The starting design was a 73-residue minibinder, modelled with two helices lying against a largely helical face of a HEPN domain-containing protein from Actinomycetes. Every structure and every statement about binding here came from computation, not measurement.

Target: MAERKDIEAHRRQWQVRPEQRELDLALGFMVRQAATLEFFLHQAVRRLVGGQHAILVTAGMQASSLLDAIKRIIDVGAVSDEAAQEMTEISGKCRIAFKERNRFVHGIRVIGAENSEAWTNNRRNGSIDQHPIEAEQLMELGSDFARLSSQLSDWYRHYLDGHPRRASRPPSSP

Starting design: MTEEQFQAILEEGLEIIAYFLADDGESFADLTTENSINDALSTVIDLADYKGFTLSEELKARARARIEELANQ

The two are predicted to dock like this:
Amino acid sequence: MAERKDIEAHRRQWQVRPEQRELDLALGFMVRQAATLEFFLHQAVRRLVGGQHAILVTAGMQASSLLDAIKRIIDVGAVSDEAAQEMTEISGKCRIAFKERNRFVHGIRVIGAENSEAWTNNRRNGSIDQHPIEAEQLMELGSDFARLSSQLSDWYRHYLDGHPRRASRPPSSP
Amino acid sequence: MTEEQFQAILEEGLEIIAYFLADDGESFADLTTENSINDALSTVIDLADYKGFTLSEELKARARARIEELANQ
């Protein structure tokens, strides 16, 4: 109860800065979509490992460890060449997306909290808004995570669960 | 599991499904085949398992009914 007054004051400060509000919402979207991709990475590894104890093997693993596990399993020939090639492409894009997520999350926090001298210089030069983090970039990264989640889910459902692929639009001719 | 826990898991699963469909330019109305409904339901089931819950057959039927309801709107 005593801390509710602080929350309301922070909400008002946040609400009067629409550019910061838009950025924070986009960050929330992106972070949630990254967590969704991690969930699907767990599902892929669980299926590749197999058995009722697969969930214990993956418990607590971060995205990079899950991707490493997928690579090791694929490298020993556990799936067809076609599945392995496709997963190699998906995994590479996942690593790039997670690296970008870390860059945005660390960049925002470092600017705002952990370097008072650099923070003071940024105040003198204008604002945190002068850094090259835009809501559109965060929304685009979040959409990339969602697309990768869909591709990953489709991959293990098709190659590991034996389901036919959904009809998809033909790719554009080269 | 409580009704509130079930509804929270179902809502999260439906949100994931909605984003997958939107990435393809689709909506729930495009879930027109038994296979597409089964794929959507499996996302909810897997999400529940990931959070430490096993859905009963009754709850699976309720989740499926909700997906079908959205698909027919």
């Amino acid at each position: 109860m005593a801390e509710r007054k602080d929350i309301e004051a922070h909400r008002r400060q946040w609400q009067v800065r629409p550019e910061q509000r838009e950025l924070d919402l986009a960050l929330g979207f992106m972070v949630r979509q990254a967590a969704t991709l991690e969930f699907f990475l767990h599902q892929a590894v669980r299926r590749l490992v197999g058995g009722q104890h697969a969930i214990l093997v993956t418990a607590g693993m971060q995205a990079s460890s899950l991707l490493d596990a997928i690579k090791r399993i694929i490298d020993v020939g556990a799936v067809s060449d076609e599945a392995a090639q496709e997963m190699t492409e998906i995994s590479g894009k996942c690593r790039i997306a997670f690296k970008e997520r870390n860059r945005f999350v660390h960049g925002i926090r470092v600017i705002g909290a952990e370097n008072s001298e650099a923070w003071t210089n940024n105040r003198r030069n204008g604002s945190i808004d002068q850094h090259p983090i835009e809501a559109e970039q965060l929304m685009e990264l979040g959409s990339d995570f969602a697309r990768l989640s869909s591709q990953l889910s489709d991959w293990y459902r098709h190659y590991l669960d034996g389901h036919p692929r959904r009809a998809s639009r033909p790719p554009s001719s080269p | 599991m409580t009704e509130e826990q079930f509804q929270a898991i179902l809502e999260e699963g439906l949100e994931i499904i909605a984003y997958f469909l939107a990435d393809d330019g689709e909506s729930f109305a495009d879930l027109t085949t038994e296979n597409s409904i089964n794929d959507a339901l499996s996302t909810v089931i897997d999400l529940a398992d990931y959070k430490g819950f096993t859905l009963s057959e009754e709850l699976k039927a309720r989740a499926r009914a909700r997906i079908e309801e959205l698909a027919n709107q």

On the binder's first helix, I16, Y19 and F20 covered a patch around target F29, T36 and F40, flanked by salt bridges from binder E15 and D23 to target R32 and R147. On the second, L47 and Y50 leaned on target F39, while binder D39 and D46 paired with target R157 and R47.

The first candidate carried F20E, replacing a ring that rested on target F40, S149 and S150. It was predicted to bind better and became the current lead. The glutamate kept contact with F40, hydrogen-bonded to target S153 and formed a salt bridge with target R157. A polar tip probably suited this serine-lined spot better than a phenyl ring.

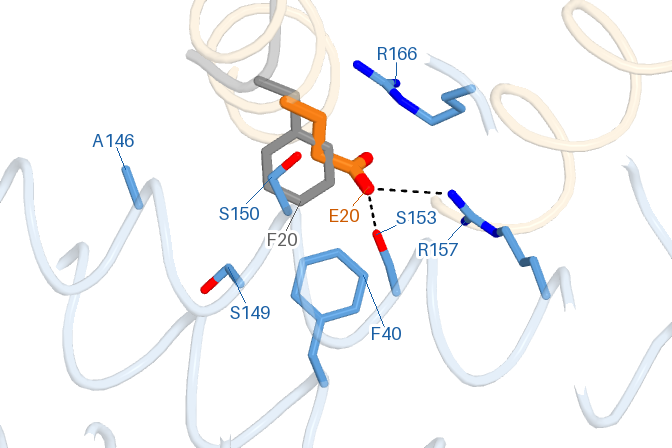
F20E near target F40, S153 and R157, with the old side chain gray, the new one orange and target residues blue. In every panel, a dashed line is a polar contact in that particular model; some don't hold up in repeat predictions, and the text doesn't count them.

Next came Y19H, D23T and D49L together. Binder Y19 had lain against target F29 and Q33, D23 had engaged target R147 and S150, and D49, on the second helix, had paired with target R46. Predicted affinity fell, and the lead was kept. The binder sat differently, with H19 against target N102 and R103, T23 grazing target H106, and L49 against target E89. Losing several original contacts at once may have unseated it, but no single replacement could be blamed.

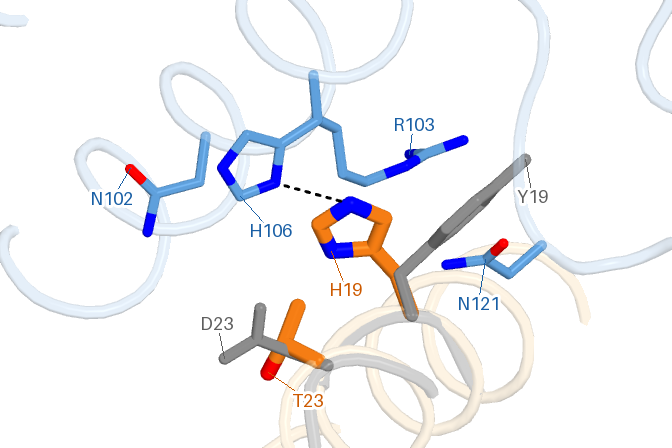
Y19H and D23T near target N102, R103 and H106, with the earlier binder laid onto the candidate's pose.

Y19N alone then removed the ring that covered target F29 and Q33. This candidate was predicted to bind more weakly and was set aside. The shorter asparagine only brushed Q33, so lost packing was the likely cost in this background.

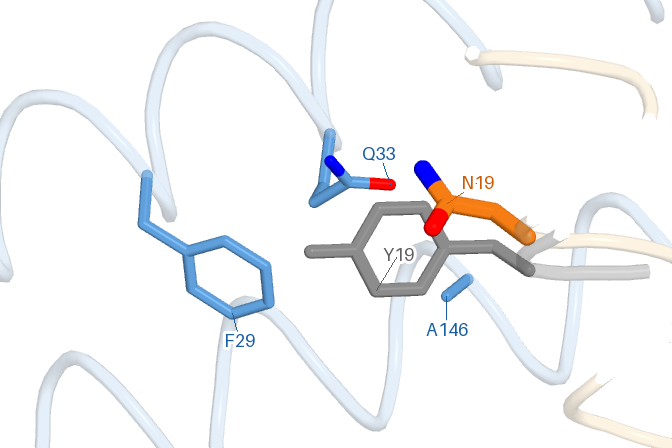
Y19N beside target F29 and Q33.

Another candidate combined E12D, D39E and Y50R. Binder E12, on the first helix, had lightly touched target R32, D39 had contacted target R157 and H163, and Y50 had rested on target F39 and H42. It was predicted to bind far worse and was dropped. No reliable placement emerged, leaving no new contacts to interpret. Trading an aromatic ring for a positive charge near an arginine-rich surface was one plausible cause, though it was not tested separately.

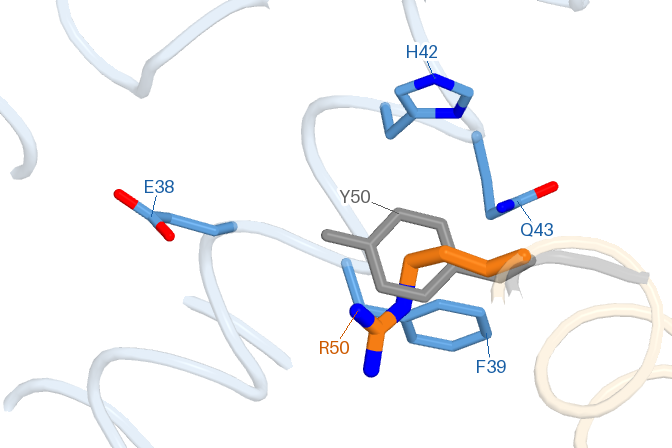
Y50R near target F39 and H42, with the candidate laid onto the earlier design's pose.

D23A trimmed a first-helix aspartate that had a salt bridge to target R147 and a hydrogen bond to target S150. Predicted affinity rose sharply, and the current lead now carried F20E and D23A. The alanine nestled against target A146 and R147, and binder D24 took over the hydrogen bond to S150, although binder E20 lost its salt bridge to target R157. A small, helix-favoring side chain probably fitted here better than a carboxylate that had to shed water to get so close.

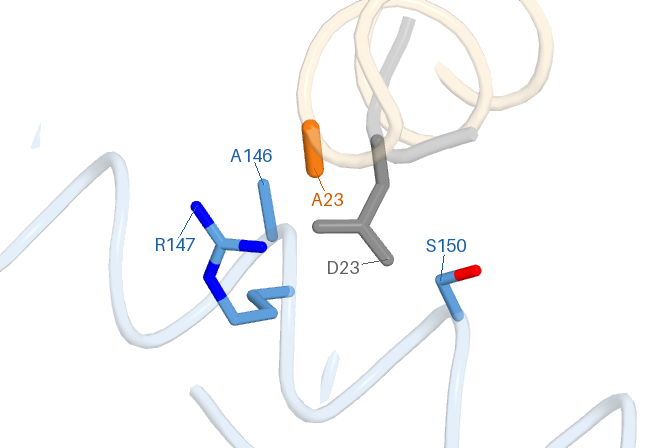
D23A beside target A146, R147 and S150.

Y19N, E20Q and D39S were then applied together. Binder Y19 had covered target F29 and Q33, E20 had contacted target F40, S149, S150 and S153, and D39 had engaged target R157 and H163. The combination was predicted to bind more tightly, and all three replacements entered the current lead. N19 lay against Q33, Q20 hydrogen-bonded to S149, and S39 hydrogen-bonded to target R166. Elsewhere, binder D24 traded target S150 for a salt bridge with target R147, and binder N35 bonded to the target's loop backbone at P164 and R165. Binder E26 and T43 lost their links to target R166 and R157. Since Y19N alone had been expected to hurt, the rearranged polar contacts may have outweighed its cost, but the credit could not be divided.

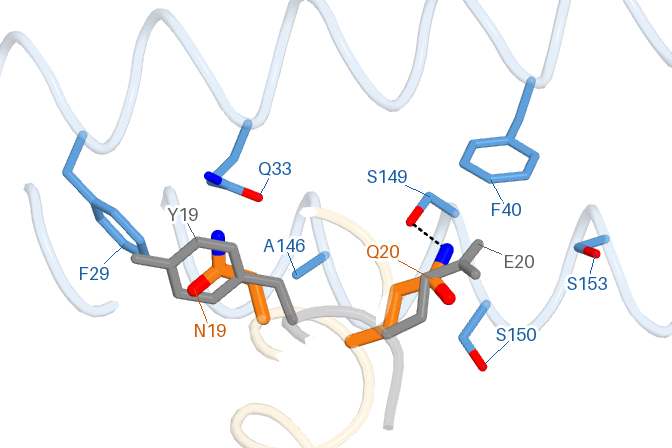
E20Q and Y19N among target F29, Q33, F40, S149 and S150.

Q5E changed a first-helix residue with no consistent target contact. Predicted binding stayed about the same, and the lead kept Q5. The glutamate found no steady partner either, presumably because it lay too far from the target.

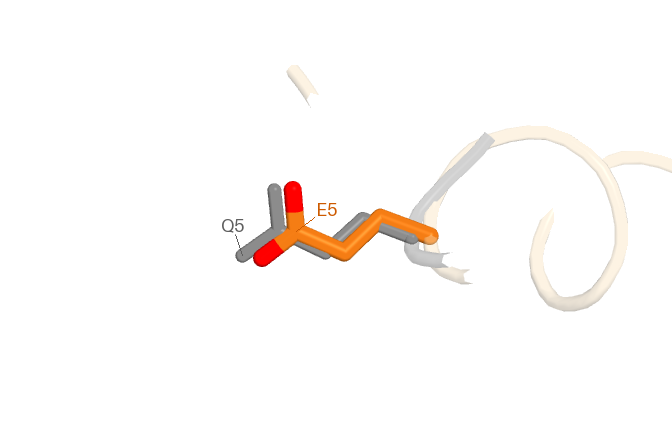
Q5E, with no target residue close enough to be drawn.

D46P replaced the second-helix aspartate that lay against target Q43, paired with R47 and hydrogen-bonded to Y156. It was predicted to weaken binding greatly and was not kept. The binder could no longer be placed with confidence. Proline both removes the carboxylate and tends to disrupt a helix, and either effect could have been responsible.

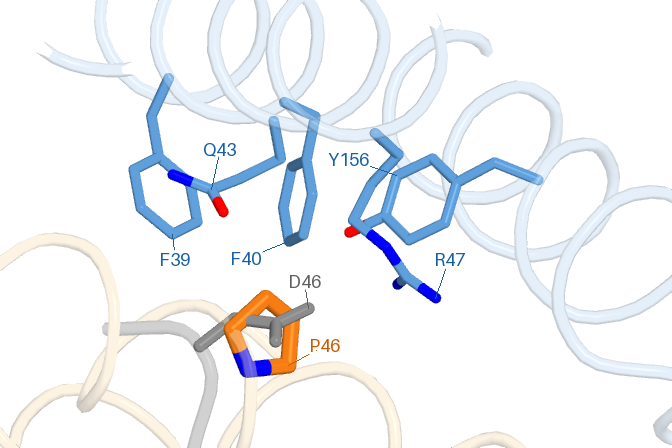
D46P near target Q43, R47 and Y156.

N19Q lengthened the binder amide resting on target Q33 by one carbon. Predicted affinity was essentially unchanged, so N19 stayed. The glutamine reached target F29 as well as Q33, as tyrosine once had. Merely reaching F29 seemed insufficient, perhaps because a flexible chain gains less there than a rigid ring.

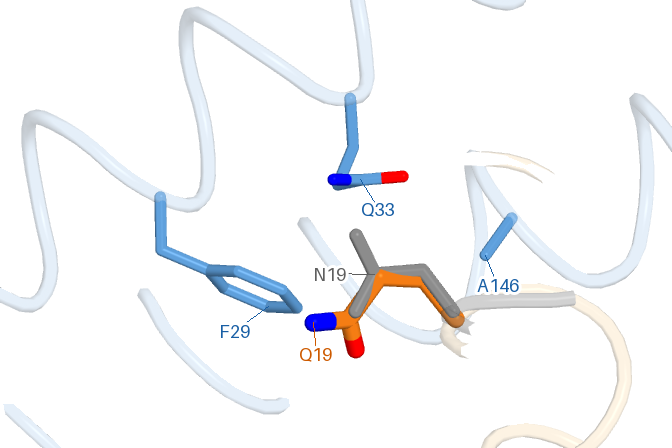
N19Q beside target F29 and Q33.

S39W, T43I and D46L made the second helix more hydrophobic. Binder S39 had contacted target R157 and R166, T43 had grazed target F40, and D46 had held target Q43, R47 and Y156. The set was expected to hurt binding badly, and the lead stood. W39 hydrogen-bonded to target S153, I43 met F40, and L46 lay against F40 and Y156. However, the R47 salt bridge disappeared, along with hydrogen bonds from binder Q20, N35 and S42. The added packing, even with new salt bridges to R166, apparently did not compensate.

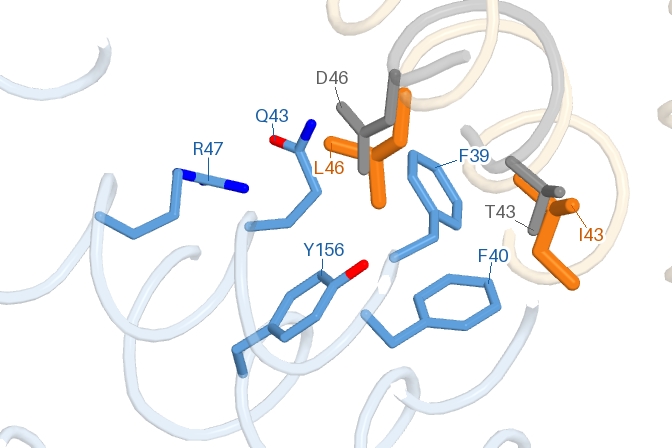
D46L and T43I near target F40, R47 and Y156.

The next candidate carried I16L, N38E and D46V. Binder I16 had sat on target T36 and F40, N38 on the second helix had skimmed target R157, and D46 had linked target R47 and Y156. Predicted affinity fell steeply, and none was adopted. There was no dependable pose to inspect. Valine could not reproduce the aspartate's polar bonds, though the other two replacements may also have mattered.

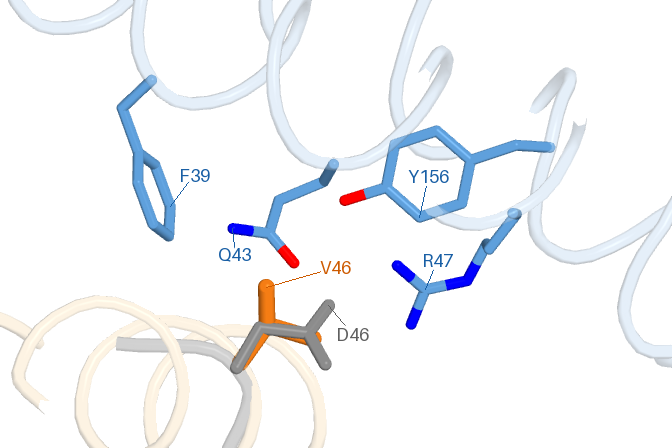
D46V near target Q43, R47 and Y156, with the candidate laid onto the earlier design's pose.

N19F, S42H and T43M enlarged three binder side chains. N19 had touched target Q33, S42 on the second helix had hydrogen-bonded to target R157, and T43 had just reached target F40. This candidate was predicted to bind much more weakly and was discarded. F19 covered target F29 and Q33, and M43 pressed on F40, but H42 lost R157 and only brushed target H163. Binder Q20 also lost its hydrogen bond to target S149. The added bulk may have disturbed the fit, although the contacts did not clearly explain so large a drop.

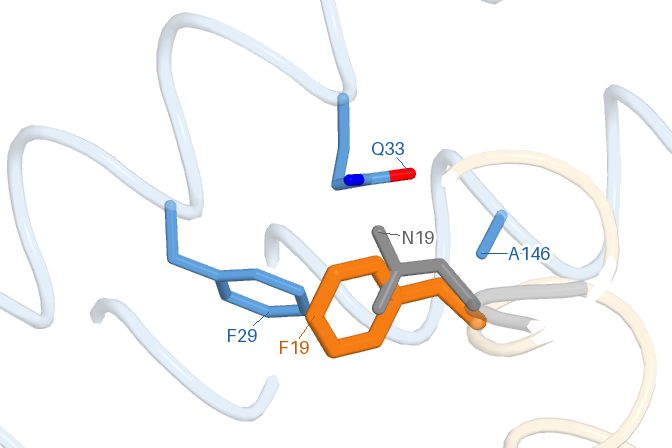
N19F beside target F29 and Q33.

Q20I, T43L and D46T followed. Binder Q20 had contacted target S149 and S150, T43 had been at the edge of target F40, and D46 had engaged target Q43, R47 and Y156. Together they were predicted to weaken binding severely, leaving the lead in place. The binder's position was too uncertain to assign contacts. Removing polar anchors from both helices at once was a plausible explanation.

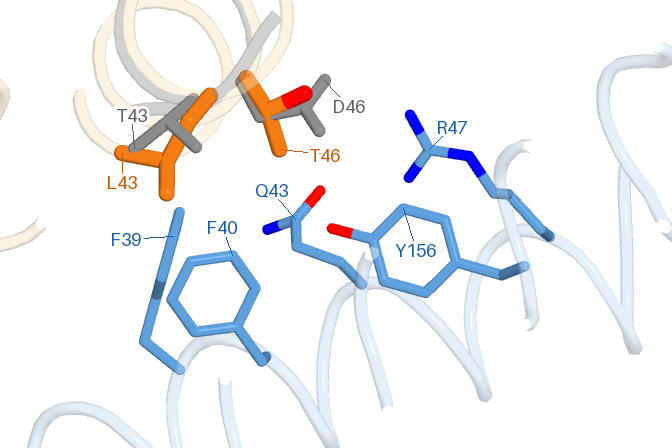
D46T and T43L near target F40, R47 and Y156, with the candidate laid onto the earlier design's pose.

S42G removed the binder hydroxyl that hydrogen-bonded to target R157. The candidate was predicted to bind about as well as the current lead, which kept its serine. Glycine made no lasting contact, suggesting that this hydrogen bond contributed little by itself.

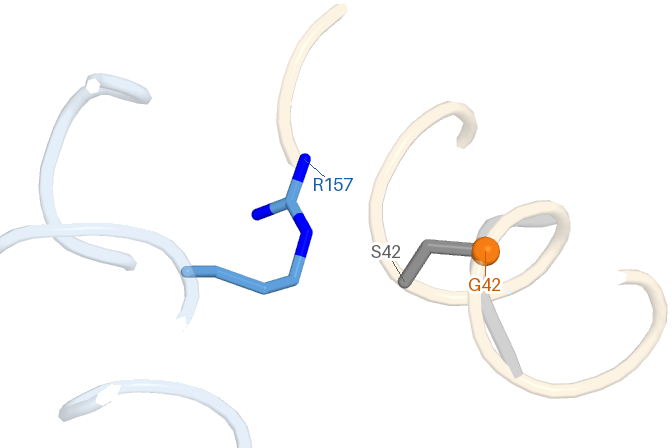
S42G beside target R157.

E15W, D24W and D46N replaced three binder acids that had formed salt bridges with target R32, R147 and R47, respectively. The result was predicted to bind far worse and was not carried forward. W15 spread over target F29, R32 and Q33, W24 reached from target R147 and S150 to R166 and R169, and N46 rested on target F39. All three salt bridges were gone, as were hydrogen bonds from binder Q20, A23 and N35. Broad aromatic contact seemed a poor substitute for charge pairing on this basic surface.

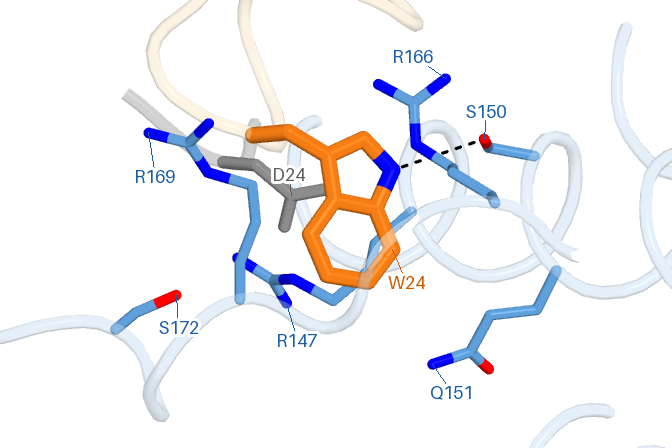
D24W among target R147, S150, Q151, R166 and R169.

The best design overall differed from the start by Y19N, F20Q (by way of glutamate), D23A and D39S. Its modelled interface was confident, and it was predicted to bind far better than the starting design.

Final design: MTEEQFQAILEEGLEIIANQLAADGESFADLTTENSINSALSTVIDLADYKGFTLSEELKARARARIEELANQ

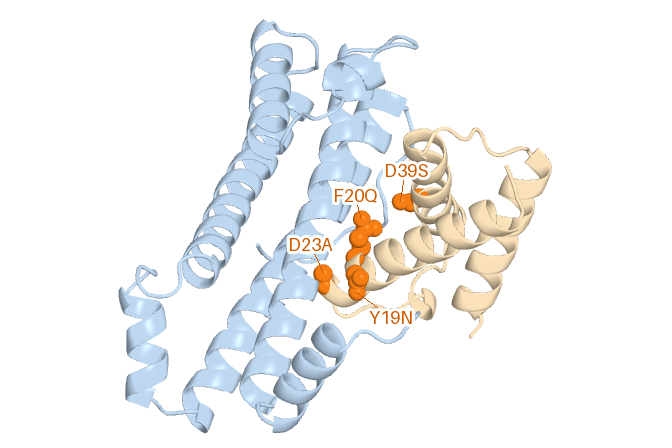
The whole final complex, with the target pale blue, the binder pale orange and side chains that differ from the start as orange spheres.

The predictions favored a binder with modest hydrophobic packing bordered by acids. Binder I16 covered target T36 and F40, and binder L47 and Y50 covered target F39, while binder E15, D24, D46 and D49 paired with target R32, R147, R47 and R46, respectively. Single replacements supported a small alanine at binder position 23 and a polar side chain at 20, facing the target's serines. Glutamine at 20, asparagine at 19 and serine at 39 were favored only as a group, accompanied by bonds from binder N35 to the target's loop. Positions 5 and 42 tolerated the single changes tried.

The predictions disfavored combinations that traded polar contacts for hydrophobic bulk, even when new packing appeared. Every candidate lacking D46 was also predicted to bind far worse. Although only proline was tested there alone, that pattern favored keeping an aspartate facing target R47 and Y156.